# Mutating a nanobody against an archaeal HAD family hydrolase

The target is a HAD family hydrolase from Archaea: MIDGHSLKAVIFDMDGTLVSSLSTIMHCENEISLKYKNQHLTLEDVIANFGPPARTIITNITASLSKELQTRAVSDYYECYSKVAPSTVLVFPGVIPLLKTIRSSGRHLALVTGVEKIMMQYTLDPFDLSRFFEARVTADDVRSGKPDPEGIILALKQVKVEAKESMYIGDSPVDILAGKRAGVWTGAALWSPENRGNPTTENPDCEFRSVQQLSDFLFPKSRRDQEPYFGSDLPPTRDPQSKNPRVKVHTEKSNDGR

The starting nanobody, numbered sequentially rather than by an antibody scheme: QVQLVESGGGSVQPGESLRLSCQASGRIFSMLLMAWYRQAPGKQRELVARIDILNATQYGDSAWGRFTISRDNTRNTVYLQMTSLNVEDTAVYYCNGILLLPDGGSEPDEYWGRGTQVTVSS

Predicted structure:
Amino acid sequence: MIDGHSLKAVIFDMDGTLVSSLSTIMHCENEISLKYKNQHLTLEDVIANFGPPARTIITNITASLSKELQTRAVSDYYECYSKVAPSTVLVFPGVIPLLKTIRSSGRHLALVTGVEKIMMQYTLDPFDLSRFFEARVTADDVRSGKPDPEGIILALKQVKVEAKESMYIGDSPVDILAGKRAGVWTGAALWSPENRGNPTTENPDCEFRSVQQLSDFLFPKSRRDQEPYFGSDLPPTRDPQSKNPRVKVHTEKSNDGR
Amino acid sequence: QVQLVESGGGSVQPGESLRLSCQASGRIFSMLLMAWYRQAPGKQRELVARIDILNATQYGDSAWGRFTISRDNTRNTVYLQMTSLNVEDTAVYYCNGILLLPDGGSEPDEYWGRGTQVTVSS
């Protein structure tokens, strides 16, 4: 069984893991579709497009138009997103405290996202989230997106941590596949209401139904951490079973390092 | 046009609970990103909680762990359940809505309620 406090690096996906951005994406995709195609996109339409970088999604929406208009549409989408995101992107409860605690513990934090750098900046910078990540790997940094492990491998190289000492946390099946292919531990983030698929179908090493469950896994409370030392005796070399229950990690699998 | 009307404010003692409601006029409620803000005397307005059209939530530091935002699209209402109230929670609480869909306009429309007073005192 993997011991969360022994992990030296925690690697996060962005959308659907740290932030909820789908409402913002839907707004700006509809701005483009209405402006360039006079067509309304439903939630189902937007979700069906989800996955590729924003520039690819917009190019596909405007595929019937000239390349000049496609380029203009991408630029307009970036402008829309940058203006709207500060008031409409939501940081999931507990994310900011968790990132602060991981950094203060001396563990490495990295980000691996399937979107381009400019979209990462527009998403994270209104909340000052970028500063937590020692490495920030985007679609612009890799040849192949998830489920290819390239982005995770690059992040590991940048933080100089071994795959076996790291966990990748994401909310979609491609996140779990990418993590497995990179040789890191995999954690499914199950706290987002966004429908990006079911990451549990790829048999993650851990399942986290809340940010708090992830926090408890990384920073388990133990009897030694909570009991004050008393008396003048030698400090106990205690083999303490924790008197405080740890939050149980929802894992369906062996902790033997896949 | 959207009108937002808050209710449920009042005076309570420390440790007690209150539930605020905000009802939106019109049929576009399901397309609104909804929020509660508060402003105490002499302080800047601060975010308490947000809930988007997909039910993702965000909480300000003062609310995290004690308050819960929820929405009911069939009643056009957003709620703020407040527990373990203390004197620092005394403020005017404002309902806020941002229209995202299906319009897709270049700027989202933003709406504010008049506010409801919450007073926590022994």

Every structure and binding effect here is computed, not measured.

## Round 1: L101F

First up is L101F in CDR3, with predicted binding probably indistinguishable from the baseline, our starting nanobody. Leucine only grazes the target's H27, while phenylalanine rests against both M26 and H27. The pose shifts, bringing the binder's R50 against the target's S87. The added contact brings no evident benefit, so L101 stays.

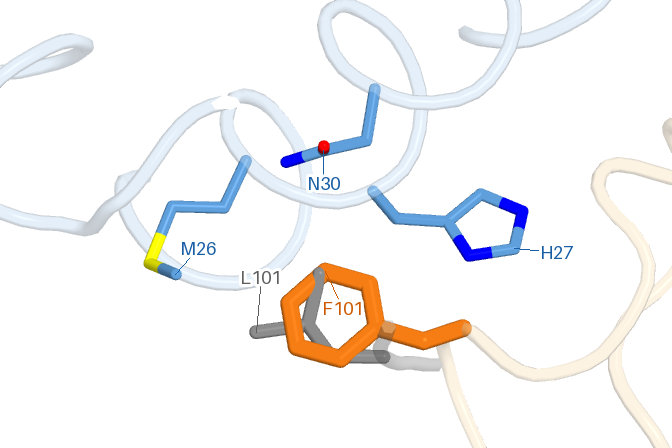
L101F beside the target's M26, H27 and N30, with the old side chain in gray, the new one in orange and target residues in blue. Here and below, any dashes link polar atoms that lie close in one sampled model; a bond that most other predictions lack is treated as absent in the text.

## Round 2: Q58I

It would seem that Q58I leaves predicted affinity far lower. This CDR2 glutamine lies against the target's L90, and with isoleucine the nanobody cannot be placed reliably. A hydrophobic residue sounds like a natural partner for leucine, but isoleucine branches near the backbone and may fit poorly where flexible glutamine sits comfortably. Q58 stays.

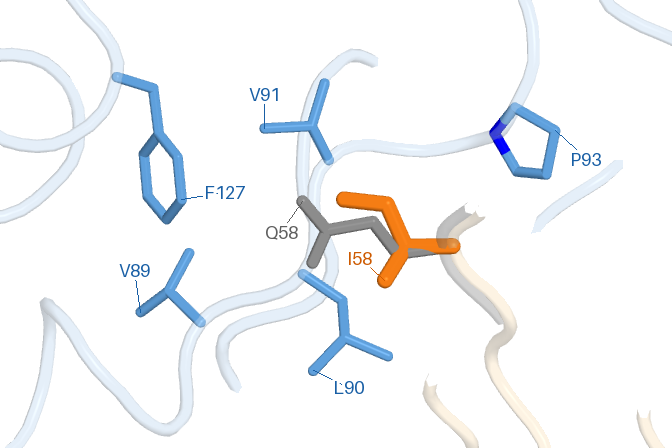
Q58I laid onto the earlier design's pose, near the target's V89, L90, V91 and P93.

## Round 3: G105A

G105A versus the baseline: equivalent in predicted binding. The CDR3 glycine makes a backbone hydrogen bond to the target's H27. With alanine, the pose moves and this position has no lasting contact. That bond may simply contribute little, and the mutation is not carried forward.

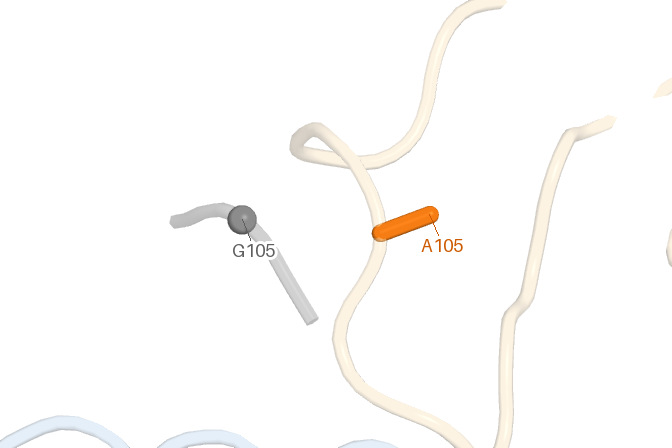
G105A, with the old binder laid onto the new pose and no target residue near enough to draw.

## Round 4: I53V

Here's the deal with I53V: it is predicted to bind about the same. In CDR2, isoleucine brushes the target's S23, whereas valine meets its L43 in a shifted pose. The binder's M31 also reaches the target's M26.

In exchange, the binder's W64 loses the target's G94, and the binder's D52 leaves the target's L90 and sits near its E194, another negative charge. Gains and losses plausibly cancel, and I53 remains.

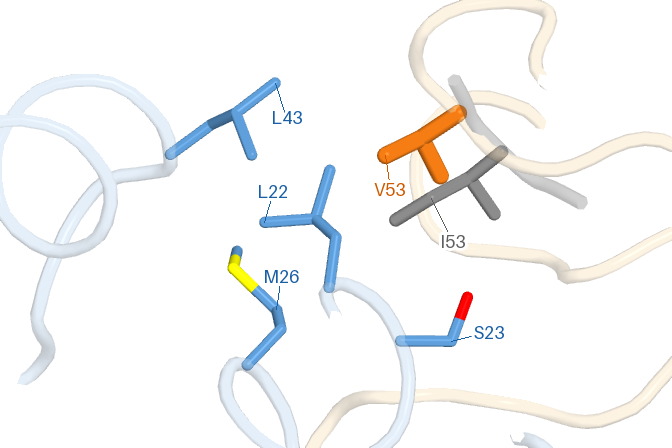
I53V among the target's L22, S23, M26 and L43.

## Round 5: A56V

The call on A56V is that it is probably far looser than the baseline in predicted binding. This CDR2 alanine sits against the target's P193, and valine extends the contact to S20, L90 and F92. But the pose shifts, breaking the hydrogen bond from the binder's D52 to the target's S20 and parting the binder's L54 from the target's L43. The extra bulk seems to disrupt more than it adds, so A56 stays.

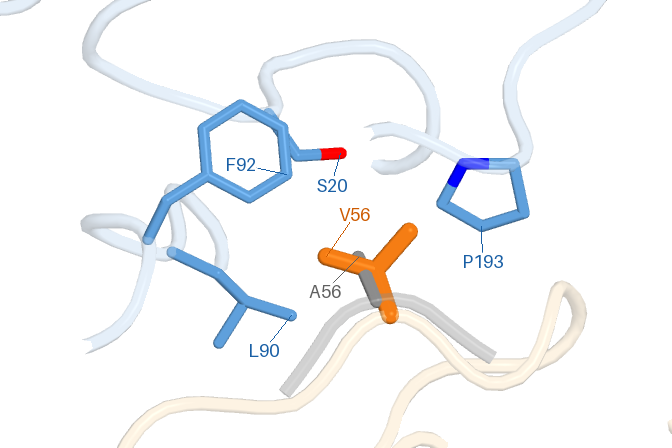
A56V with the target's S20, L90, F92 and P193.

## Round 6: N55G

N55G appears to leave predicted affinity higher. Asparagine and glycine both merely skim the target's P193, but their CDR2 neighbors gain contacts as the pose adjusts: I53 meets the target's L43, and L54 meets its E194. Glycine allows backbone angles that other residues find costly, which may let the loop settle more snugly. N55G joins the baseline.

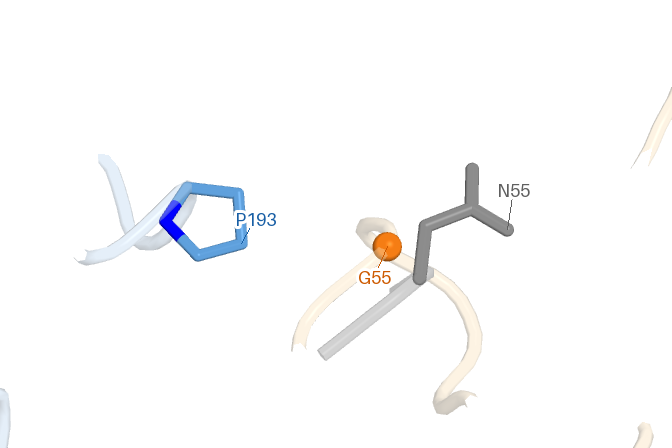
N55G next to the target's P193.

## Round 7: Y59G

Y59G against the new baseline: predicted to be much weaker. The CDR2 tyrosine leans on the target's P93, and aromatic rings generally pair well with proline. Glycine removes the ring, and no dependable binding pose emerges. That suggests Y59 is an anchor, and it is kept.

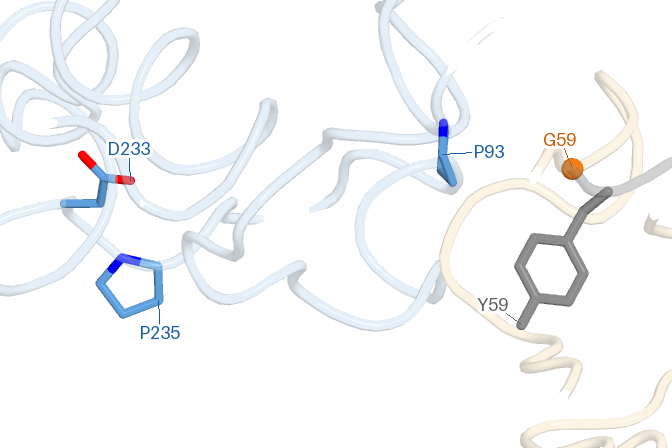
Y59G with the target's P93, D233 and P235.

## Round 8: L100Y

The story with L100Y is that it is expected to bind far worse. The CDR3 leucine nestles against S23 in a target helix, while the tyrosine variant finds no convincing placement. Its longer, rigid ring and hydroxyl may be too much for the space. L100 stays.

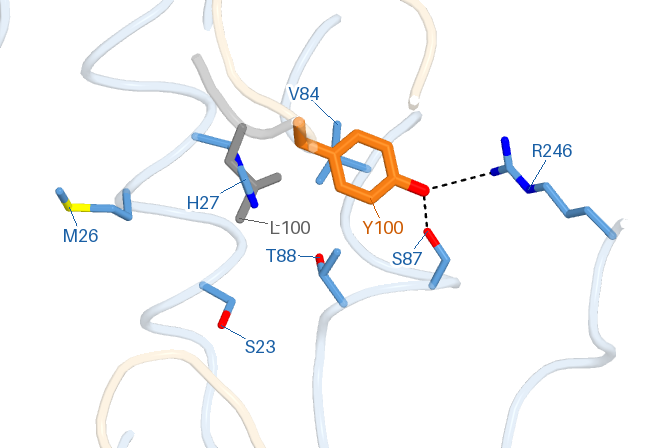
L100Y amid target residues including S23, M26, H27 and T88.

## Round 9: A56L

A56L is flagged as probably much looser than the baseline in modelled binding. Where alanine fits against the target's P193, leucine leaves the whole pose uncertain. As with valine, the likely problem is a side chain too large for this spot, and alanine remains.

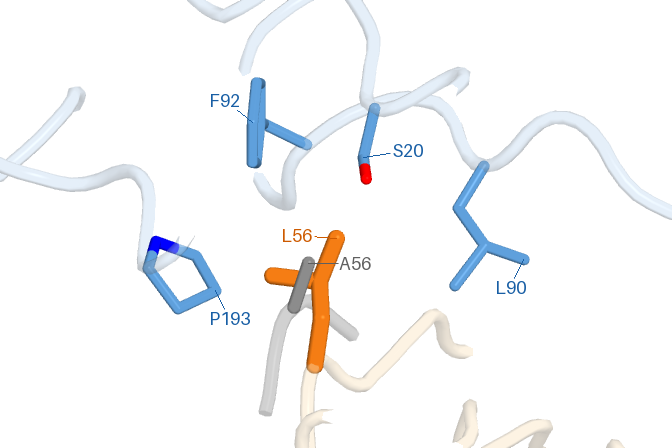
A56L near the target's S20, L90, F92 and P193.

## Round 10: P102H

It looks as though P102H lowers predicted affinity. In the baseline, this CDR3 proline lies along a target helix at H27, N30 and E31. Histidine holds no consistent contact there.

The pose shifts, and although the binder's L101 picks up the target's H27, its R50 loses a hydrogen bond to the backbone of the target's V89. The binder's I53 and L54 also come off the target's L43. Proline probably supplies both a compact surface and a stiff bend in the loop, and it stays.

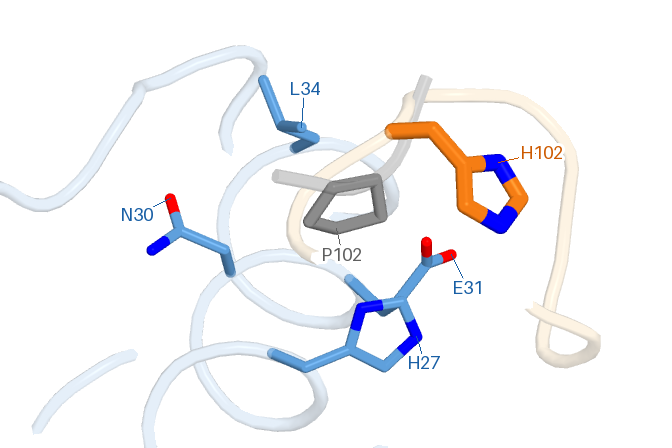
P102H alongside the target's H27, N30, E31 and L34.

## Round 11: I98L

I98L compared with the baseline: a predicted tie. The CDR3 isoleucine lightly touches the target's S87 and T88, and leucine sits more firmly on S87. These equally sized hydrophobic side chains seem interchangeable here, so the baseline keeps I98.

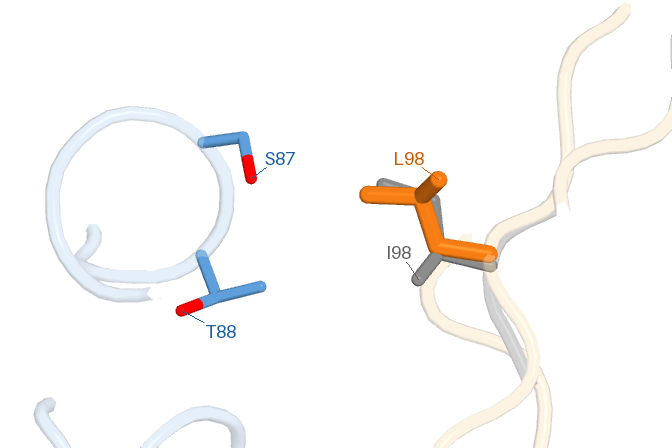
I98L beside the target's S87 and T88.

## Round 12: D103T

Here's how D103T turns out: it is predicted to bind better. The CDR3 aspartate has no stable partner, while threonine hydrogen bonds to the target's E31 through both backbone and side chain. Next door, the binder's G104 adds a backbone hydrogen bond to that glutamate, and P102 reaches the target's L34.

Replacing a negative charge with a hydroxyl plausibly lets the loop approach an acidic residue it previously repelled. D103T joins N55G in the baseline.

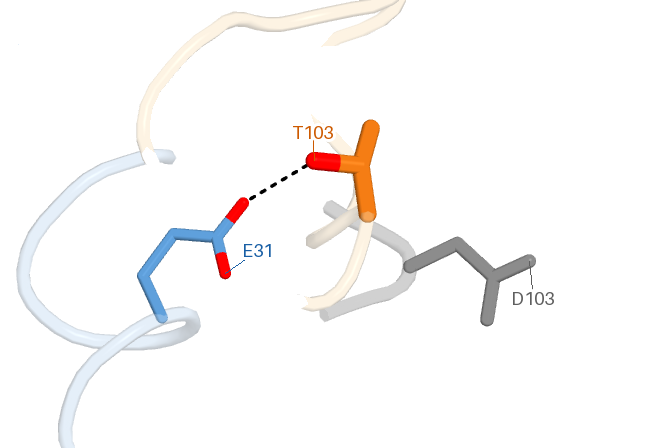
D103T with the target's E31.

## Round 13: P108R

P108R registers as probably no different from the baseline in predicted binding. The CDR3 proline touches the target's H27 and V84, while arginine finds no steady partner.

Elsewhere, the binder's I53 and L100 gain the target's M26 as M31 gives it up. The binder's L99 forms a backbone hydrogen bond to the target's H27, and the binder's P102 loses the target's N30 and E31. This looks like an even trade, and P108 is retained.

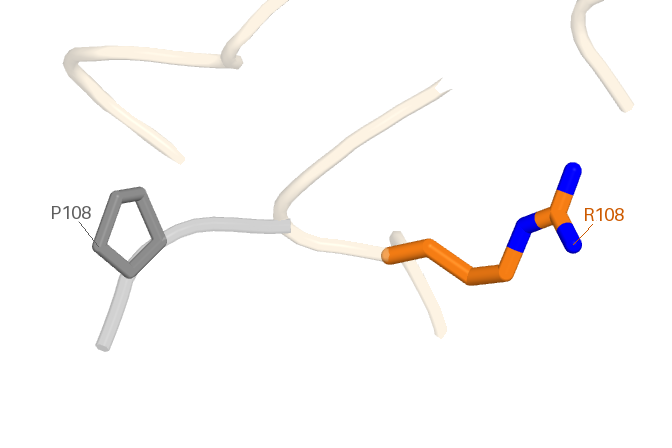
P108R, with the old binder laid onto the new pose and no target residue within drawing range.

## Round 14: A56M

A56M would seem to leave computed affinity far lower. Methionine keeps alanine's contact with the target's P193 and adds F92 and S192. However, the binder's Y59 loses the target's P93, and its W64 loses the target's G94. Even a flexible side chain appears to need more room than this position offers. A56 stays.

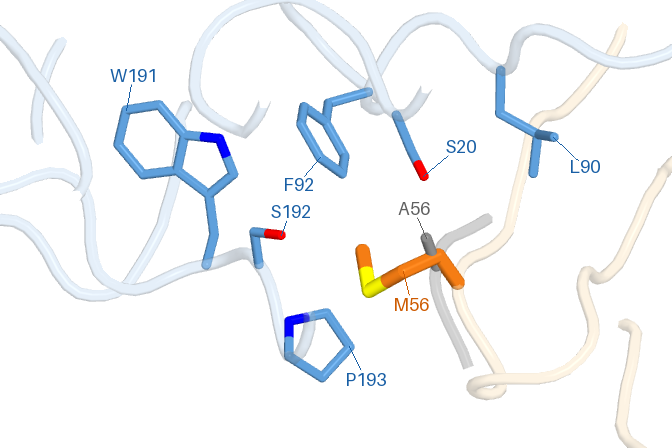
A56M among target residues including F92, W191, S192 and P193.

## The final design: N55G and D103T

The best design carries N55G and D103T and is predicted to bind far better than the start, with a confidently modelled interface: QVQLVESGGGSVQPGESLRLSCQASGRIFSMLLMAWYRQAPGKQRELVARIDILGATQYGDSAWGRFTISRDNTRNTVYLQMTSLNVEDTAVYYCNGILLLPTGGSEPDEYWGRGTQVTVSS

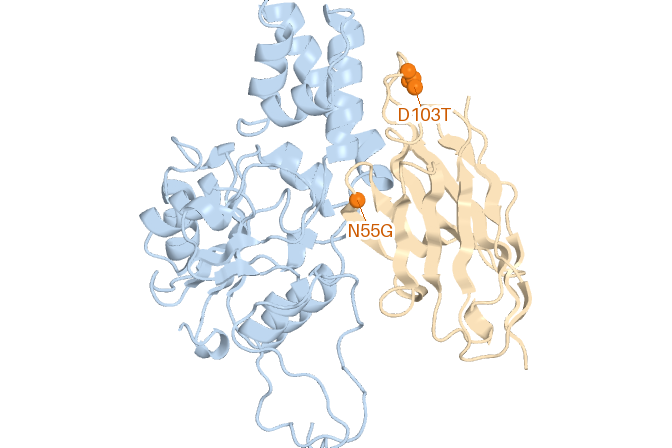
The whole final complex, with the target in pale blue, the binder in pale orange and the N55G and D103T changes as orange spheres.

## What this target wants from a binder

The predictions favor a close-fitting CDR2. The binder's R50, D52 and Q58 gather around the target's L90, with D52 also hydrogen bonding to the target's S20. Hydrophobic I53 and L54 cover the target's L43, while aromatic Y59 and framework W64 rest on its P93. Small residues are favored in the middle of the loop: glycine at 55 and alanine at 56.

In CDR3, they favor leucine at 100 against the target's S23, proline at 102 along the helix, and a neutral hydrogen bond donor, threonine, at 103 facing the target's E31. Binder positions 53, 98, 101, 105 and 108 each tolerate the substitution tried, without a predicted gain.

The predictions argue against extra bulk at 56, isoleucine at 58, losing the ring at 59, tyrosine at 100, histidine at 102 and a negative charge at 103. They favor new contacts that leave the existing anchors in place.